# Side-chain changes in a nanobody modelled against an archaeal thioredoxin

Target, an archaeal thioredoxin: MSGMADYPAVPVKVEDSTFDQFVQKYSLTVIDCWAPWCGPCRIVGPIVDALAKEYSGKVVFGKLNTDENPAVSGRFGIMAIPTMLVVKQGKLVDQIVGAVPKAKIEAVLKKYM

Starting nanobody (VHH): QVQLQESGGGLVQAGGSLRLSCAASGSFFGILWMGWYRQAPGKEREQVAGIFGDGDTEYADSVKGRFTISRDNDTVYLQMNSLKPEDTAVYYCAAIVLLSRRPDDIDQYWGQGTQVTVSS

Co-folded model of the target and the binder:
Amino acid sequence: MSGMADYPAVPVKVEDSTFDQFVQKYSLTVIDCWAPWCGPCRIVGPIVDALAKEYSGKVVFGKLNTDENPAVSGRFGIMAIPTMLVVKQGKLVDQIVGAVPKAKIEAVLKKYM
Amino acid sequence: QVQLQESGGGLVQAGGSLRLSCAASGSFFGILWMGWYRQAPGKEREQVAGIFGDGDTEYADSVKGRFTISRDNDTVYLQMNSLKPEDTAVYYCAAIVLLSRRPDDIDQYWGQGTQVTVSS
């Protein structure tokens, strides 16, 4: 259902099997890598939800559960969560590690928009 | 600035107990979450336990029933009972603090770590 005019306004569930398709479908994506047992991940989650709505049409956000999807975390050397993978035109261009202020996430996004 | 100071680590025999504490100090509006991580030699850092500002708690499966996290104001405690050699690690305190009245003005801070060694 996604097209250039129909950007998601909520984070997309991303799995190991769909990761490549997701990052290739949109020009700029951010994947929030999290786990259920991660308290900081639960605090950052609502910030990611707000950003997905605010940046709809410019950035597409995804969420990937690292407990259920170990291949992505192994592939990108994710050693701490939450970690946001910033992918532009299918290539990893940045990472945001840990629970950080919304403004810091926005500053990173603006570097690639 | 926010600083986290751990204490209470040390050497203990298997089956023994230790109580870790971590005091947060500095300039912040509030503490949303505090918790403990550990890192054993050659292993990745893992979450052990956490406590939210409302008192809600969470634990790694490997420590459930043996470890208890609690909080008194800006100090968090980890009571570690029935310790095993596998619990040997550097234990790090972490906190997510609210820096202002804006609800998304958060940041995460770490302590320097305290060594826990459980001998068999």
């Amino acid at each position: 259902m996604s097209g250039m005019a129909d950007y998601p306004a909520v984070p997309v569930k991303v799995e190991d099997s769909t990761f490549d398709q997701f990052v290739q479908k949109y020009s700029l994506t951010v994947i929030d890598c999290w786990a259920p047992w991660c308290g900081p991940c639960r605090i950052v989650g609502p910030i990611v939800d707000a950003l997905a709505k605010e940046y709809s049409g410019k950035v597409v956000f995804g969420k990937l559960n690292t407990d259920e999807n170990p291949a992505v975390s192994g592939r990108f050397g994710i050693m701490a969560i939450p970690t946001m993978l910033v992918v532009k035109q299918g290539k990893l261009v940045d990472q945001i590690v840990g629970a950080v202020p919304k403004a810091k996430i926005e500053a990173v996004l603006k570097k690639y928009m | 600035q926010v600083q986290l100071q751990e204490s209470g680590g040390g050497l203990v025999q298997a089956g023994g107990s230790l109580r870790l504490s971590c005091a947060a100090s500095g300039s912040f509006f509030g503490i949303l979450w505090m918790g403990w991580y550990r890192q054993a030699p050659g292993k990745e850092r893992e979450q052990v336990a956490g406590i939210f500002g409302d008192g809600d708690t969470e634990y790694a499966d490997s420590v459930k029933g043996r470890f208890t996290i609690s909080r008194d104001n800006d100090t968090v405690y980890l009571q570690m009972n029935s310790l095993k050699p596998e619990d040997t690690a550097v234990y790090y305190c972490a906190a997510i603090v609210l820096l202002s009245r804006r609800p998304d003005d958060i940041d995460q801070y770490w302590g320097q770590g305290t060594q826990v060694t459980v001998s068999s």

The site ran from the target's W37 loop into a helix bearing G39, P40, R42, I43 and I47, and included the neighbouring stretch from A99 to K102. It was largely nonpolar, with exposed backbone and two basic side chains. Residues are numbered sequentially along each chain, without an antibody numbering scheme.

All structures and outcomes here were computed, and none was tested by experiment. Each mutant was built from and compared with the template, meaning the best design so far. All changes were in the nanobody.

## F52Y/I96L

F52 in CDR2 lay against target G39, R42 and I43, and I96 in CDR3 against P40, I43 and A99. The double mutant was a poorer predicted binder. It had no reliable pose, so the effects of the added hydroxyl and the shifted branch could not be separated.

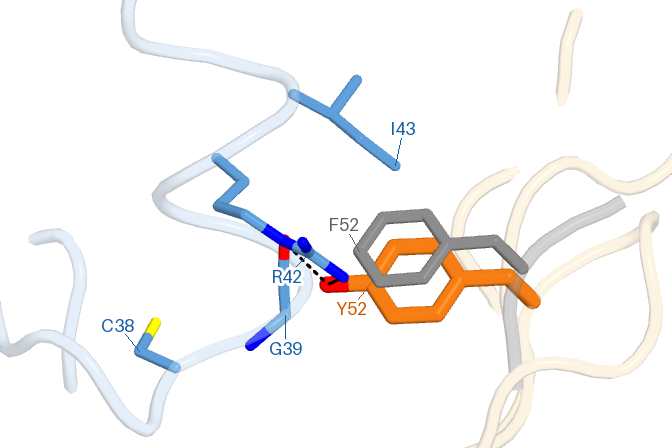
F52Y near target C38, G39, R42 and I43, with the old side chain gray, the new one orange and target residues blue, as in all close-ups. Each close-up shows one of several predicted models, with close polar atoms joined by dashes; only those that persist from model to model count as bonds in the text.

## W33S

W33 in CDR1 covered target G39, P40 and I43. With serine there, predicted affinity fell, and the binding mode became uncertain. A small polar side chain probably left this nonpolar start of the helix uncovered.

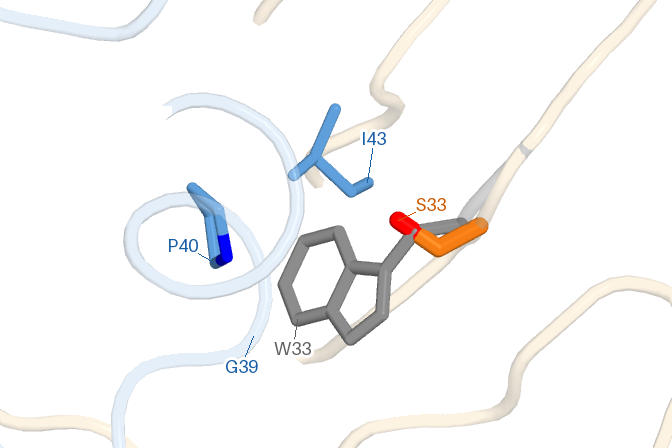
W33S, overlaid on the template's pose, with target G39, P40 and I43.

## W33I/Q108L

The same tryptophan was replaced along with CDR3's Q108, which rested on target A99 and hydrogen-bonded to its backbone. This mutant scored below the template and could not be placed with confidence. Isoleucine lacks a broad ring and leucine a polar side chain, and either loss may have mattered.

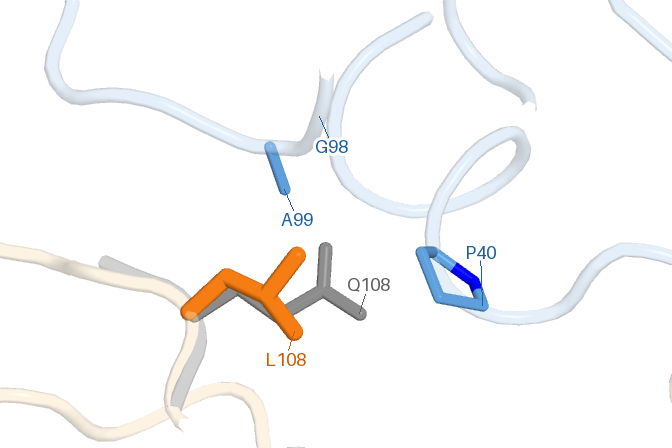
Q108L, overlaid on the template's pose, with target P40, G98 and A99.

## W33V/F52Y

Both aromatic residues over target G39 and I43 were changed together. The calculation disfavored the pair and gave no dependable pose. Serine, isoleucine and valine at 33 had now all appeared in poorer mutants, suggesting that nonpolar character alone could not replace the ring.

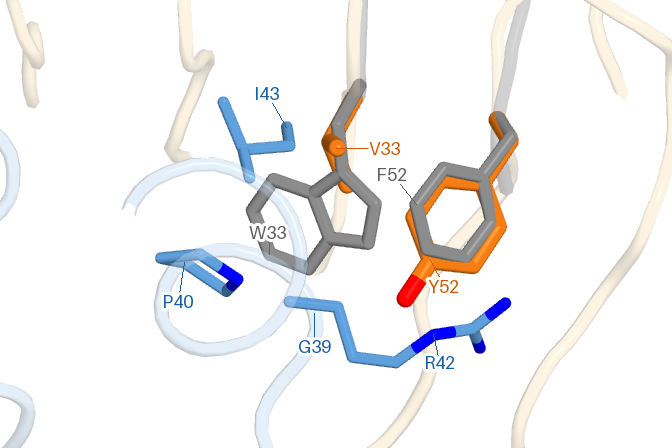
W33V/F52Y, overlaid on the template's pose, with target G39, P40, R42 and I43.

## F52Y/D56R/D104I/I106R

Besides F52, this mutant altered D56 in CDR2, which grazed target R42, and two CDR3 residues: D104, salt-bridged to target K102, and I106, against target I47 and A99. The set was predicted to impair binding, and no clear pose emerged. Removing two acids and adding two arginines plausibly suited this basic site poorly.

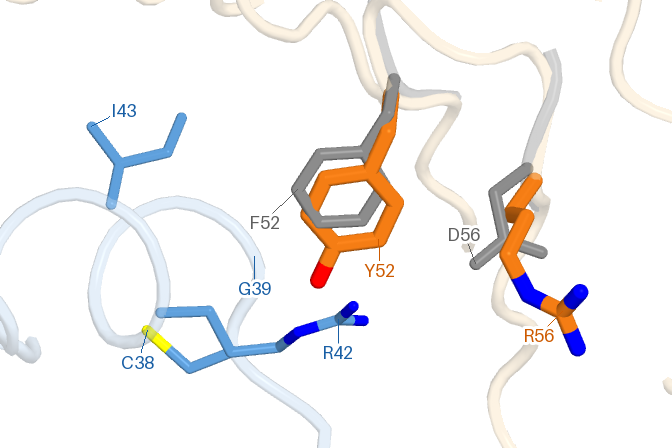
F52Y and D56R, overlaid on the template's pose, with target C38, G39, R42 and I43.

## L32N/I96V

L32 in CDR1 touched target I43, while I96 met P40, I43 and A99. Predicted affinity rose, and the mutant became the template. V96 kept all three partners with a smaller side chain, whereas N32 only brushed I43. The contacts did not explain the gain.

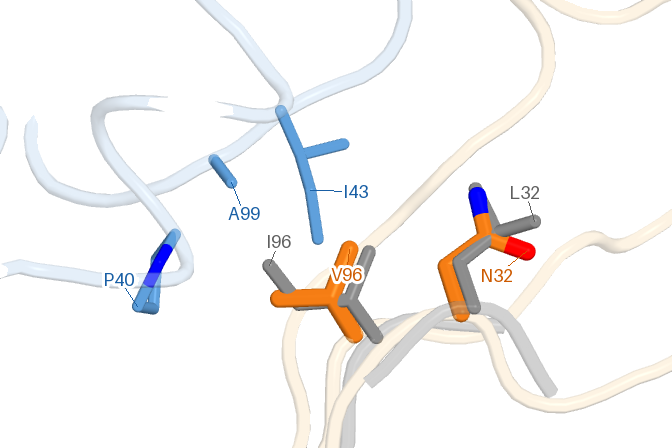
L32N/I96V with target P40, I43 and A99.

## E58I/D104F

E58 in CDR2 touched target W37, hydrogen-bonded to the G39 backbone and formed a salt bridge with R42. D104 lay against target I47 and K102, with a backbone-to-backbone hydrogen bond to the latter. The mutant was a far better predicted binder and took over as template.

I58 retained only the W37 contact. F104 kept the aspartate's contacts and reached target P46 and A50 as well, while the nanobody's framework Q47 gained target C38. Covering more nonpolar helix surface with a ring probably outweighed the lost polar bonds, although neither change was tested alone.

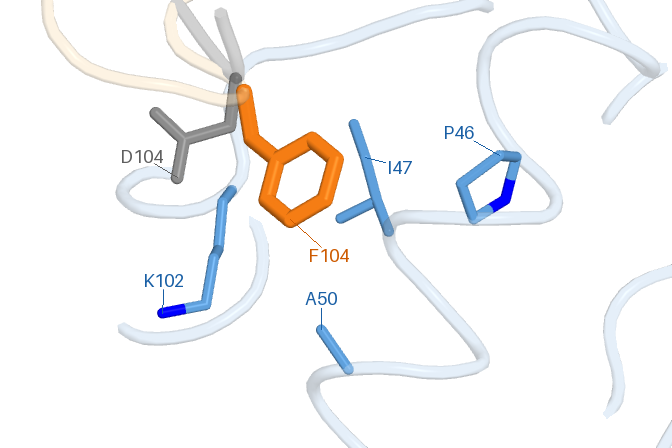
D104F with target P46, I47, A50 and K102.

## F104I/D107Y

F104 spanned target P46, I47, A50 and K102, and D107, also in CDR3, rested on target P101. Predicted affinity fell sharply, leaving no trustworthy pose. Isoleucine may have been too short to span the patch, or tyrosine too bulky beside the proline.

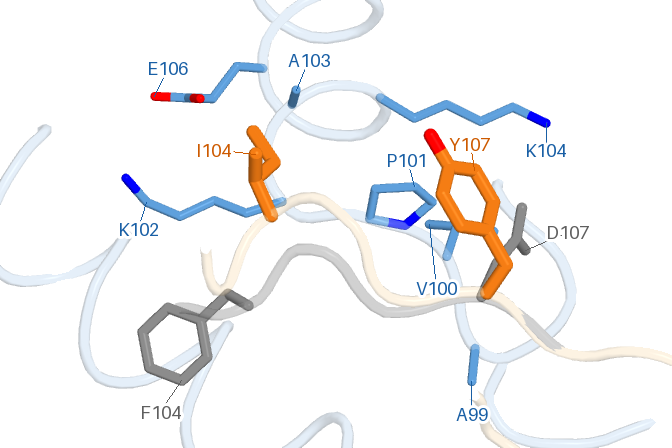
F104I/D107Y, overlaid on the template's pose, with target A99 to K104 and E106.

## N32W/F52M

N32 now sat against target I43, which F52 also touched along with G39 and R42. This mutant scored far below the template, and its placement was unresolved. Crowding at 32 and the loss of a flat ring at 52 were both possible causes.

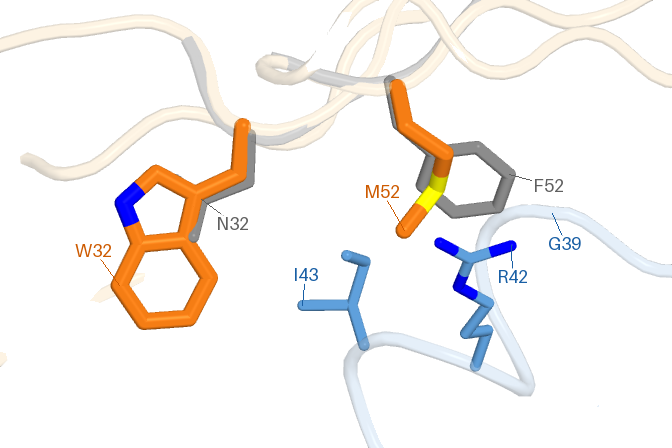
N32W/F52M, overlaid on the template's pose, with target G39, R42 and I43.

## I106M/Q108L

I106 contacted target I47, A99 and V100, while Q108 touched P40 and bonded to the A99 backbone. The calculation strongly disfavored these changes. The nanobody bound in a different pose, with M106 scarcely reaching target P40 and L108 lying on G39 and R42. The original pair had apparently helped to hold CDR3 against A99.

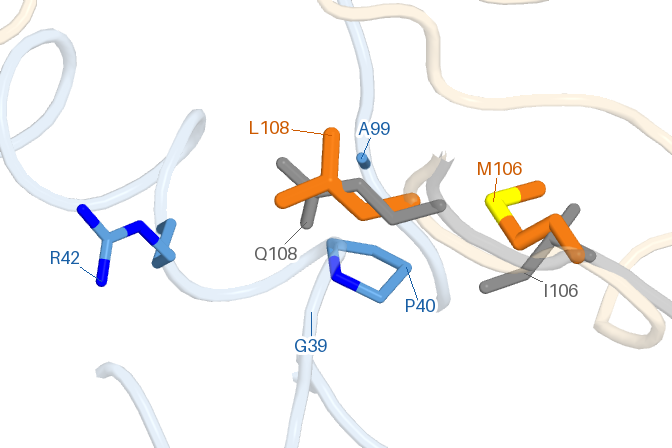
I106M/Q108L with target G39, P40, R42 and A99, the old binder overlaid on the new pose.

## F52Y

The phenylalanine over target G39, R42 and I43 was next changed on its own. Tyrosine was predicted to improve binding and was carried forward. It preserved those contacts and added a hydrogen bond to the G39 backbone, and the nanobody's I106 gained target I43.

Glycine leaves its backbone accessible, so the hydroxyl probably found a partner at no cost in packing. The earlier, poorer mutants containing Y52 had carried other changes on a different template.

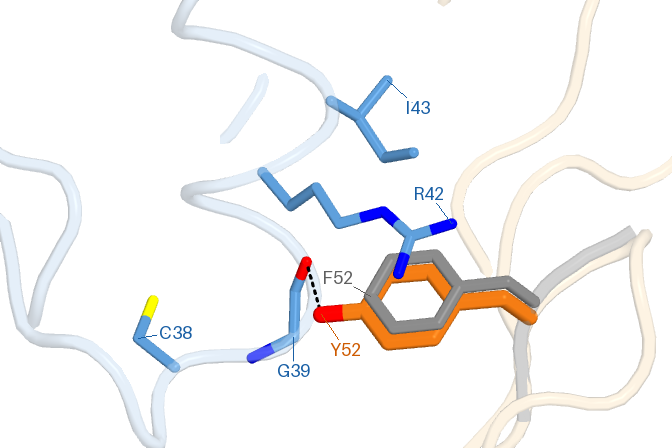
F52Y with target C38, G39, R42 and I43.

## I106E

I106 lay among target I43, I47, A99 and V100. Glutamate made a much poorer predicted binder, with no credible pose. Burying a carboxylate among these nonpolar residues would probably strip it of water without supplying a partner.

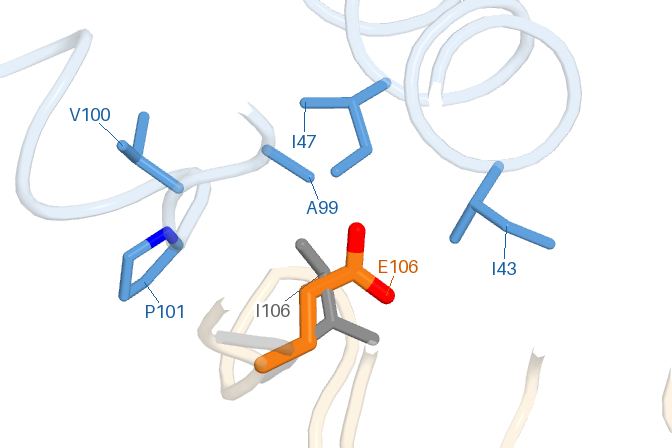
I106E, overlaid on the template's pose, with target I43, I47, A99, V100 and P101.

## Y52F/F104W

Y52 supplied the hydrogen bond to target G39, and F104 covered the patch around target I47. The mutant scored below the template. The G39 bond disappeared, as did a salt bridge between the nanobody's D54 and target R42. W104 held I47 and K102 but missed P46 and A50. The larger ring thus reached fewer residues, though the lost hydroxyl alone might explain the decline.

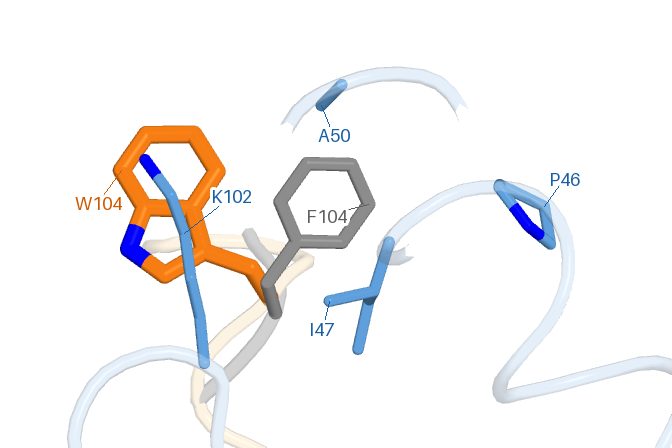
F104W with target P46, I47, A50 and K102.

## D54Y/I106V

D54 in CDR2 paired with target R42, and I106 filled the space between target I43, I47, A99 and V100. Predicted affinity dropped steeply, and the pose was uncertain. Losing the acid, shortening the nonpolar side chain, or both could have been responsible.

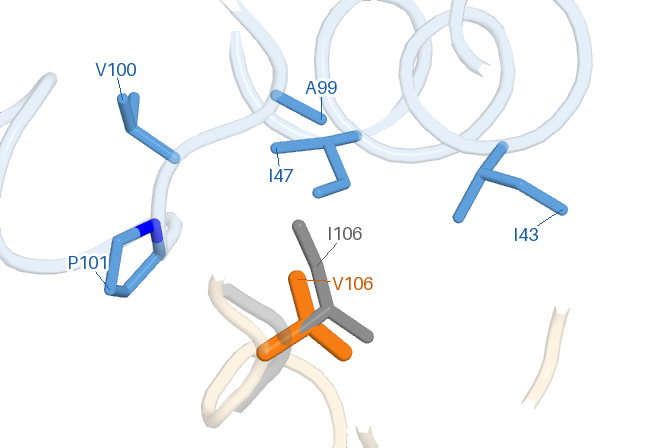
I106V, overlaid on the template's pose, with target I43, I47, A99, V100 and P101.

## W33F/Y52L/I58M/D107S

W33 covered target G39 and P40, Y52 bonded to G39, I58 skimmed W37 to G39, and D107 touched P101. Together the changes were predicted to impair binding severely.

F33 kept both contacts and M58 settled on target G39, but L52 made only glancing contact and S107 none that lasted. The nanobody's D54 lost its salt bridge, and Q108 lost packing and a hydrogen bond at target A99. The interface seemed to loosen in both CDR2 and CDR3, with no single cause identifiable.

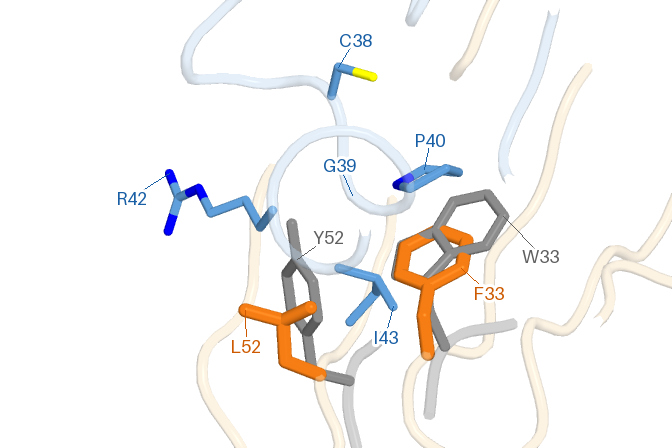
W33F and Y52L with target C38, G39, P40, R42 and I43.

## Q108T

Q108 rested on target P40 and A99 and hydrogen-bonded to the A99 backbone through both its main chain and its side chain. Threonine scored far below it, without a well-defined pose. The shorter side chain may have given up packing that this template needed.

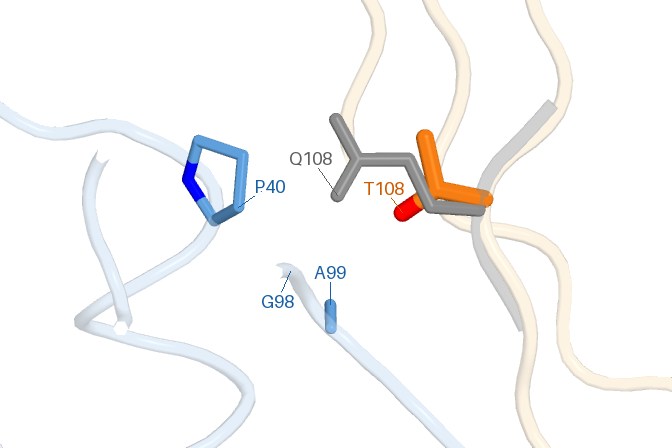
Q108T, overlaid on the template's pose, with target P40, G98 and A99.

## D56E/R101D/R102E/Q108T

The same change at Q108, beside target A99, was joined by three others. D56 formed a salt bridge with target R42, while the nanobody's R101 and R102 in CDR3 had no persistent target contact. The calculation favored this mutant, making it the template.

E56 maintained the salt bridge, and D101 and E102 still made no lasting contact. T108 kept the hydrogen bonds to target A99 but not glutamine's packing. Since Q108T alone had been strongly disfavored, the other changes evidently compensated. Trading two arginines for acids may have suited the basic site at a distance, but the contacts did not account for the gain.

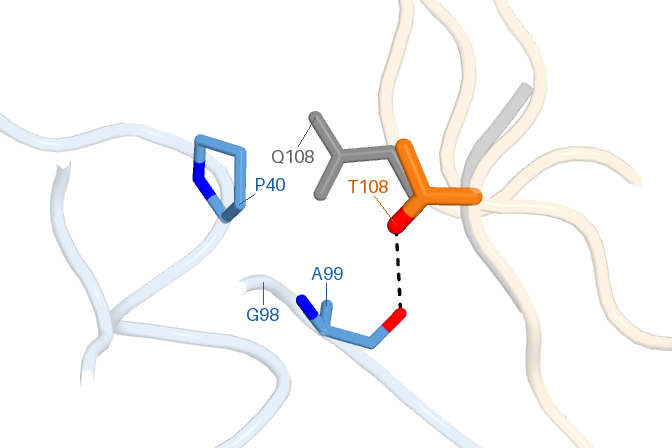
Q108T with target P40, G98 and A99.

## Y52Q/I106L

Y52 combined packing with its bond to target G39, and I106 met target I43, I47, A99 and V100. This mutant was a far poorer predicted binder and lacked a convincing pose. Glutamine can hydrogen-bond but has no ring, and leucine branches differently from isoleucine, so shape may have mattered at either position.

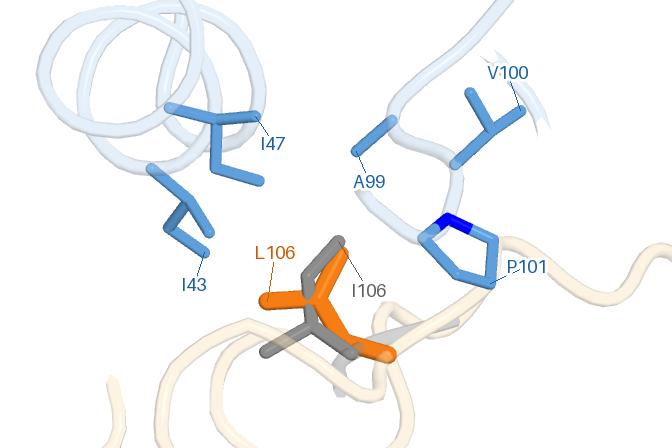
I106L with target I43, I47, A99, V100 and P101.

## What the target wants from a binder

The best design carried L32N/F52Y/D56E/E58I/I96V/R101D/R102E/D104F/Q108T. It was a far better predicted binder than the starting nanobody, and its interface was modelled with confidence.

Final sequence: QVQLQESGGGLVQAGGSLRLSCAASGSFFGINWMGWYRQAPGKEREQVAGIYGDGETIYADSVKGRFTISRDNDTVYLQMNSLKPEDTAVYYCAAVVLLSDEPFDIDTYWGQGTQVTVSS

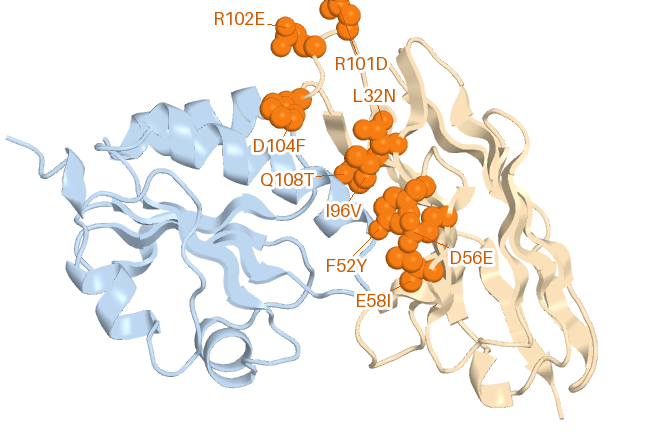
The final complex, with the target pale blue, the binder pale orange and side chains that differ from the start as orange spheres.

The predictions favored nonpolar cover along the target's helix: W33 over G39 and P40, a compact V96 against P40, I43 and A99, and F104 across P46, I47 and A50. Isoleucine suited position 106, between that helix and target A99 and V100. Every mutant replacing it scored lower, although only glutamate was tried alone.

Around this core, the favored design met the target's exposed backbone with hydrogen bonds, from Y52 to G39, framework Q47 to W37 and G39, F104's main chain to K102, and T108 to A99. The acids D54 and E56 paired with target R42, and D107 rested on target P101. Tyrosine at 52 was the only gain traced to a single change.

The calculations argued against charge at 106 and against non-aromatic residues at 33 or 52, and less directly against leucine at 108 or added positive charge. Threonine at 108 was favored only alongside the changes to acidic residues at 56, 101 and 102.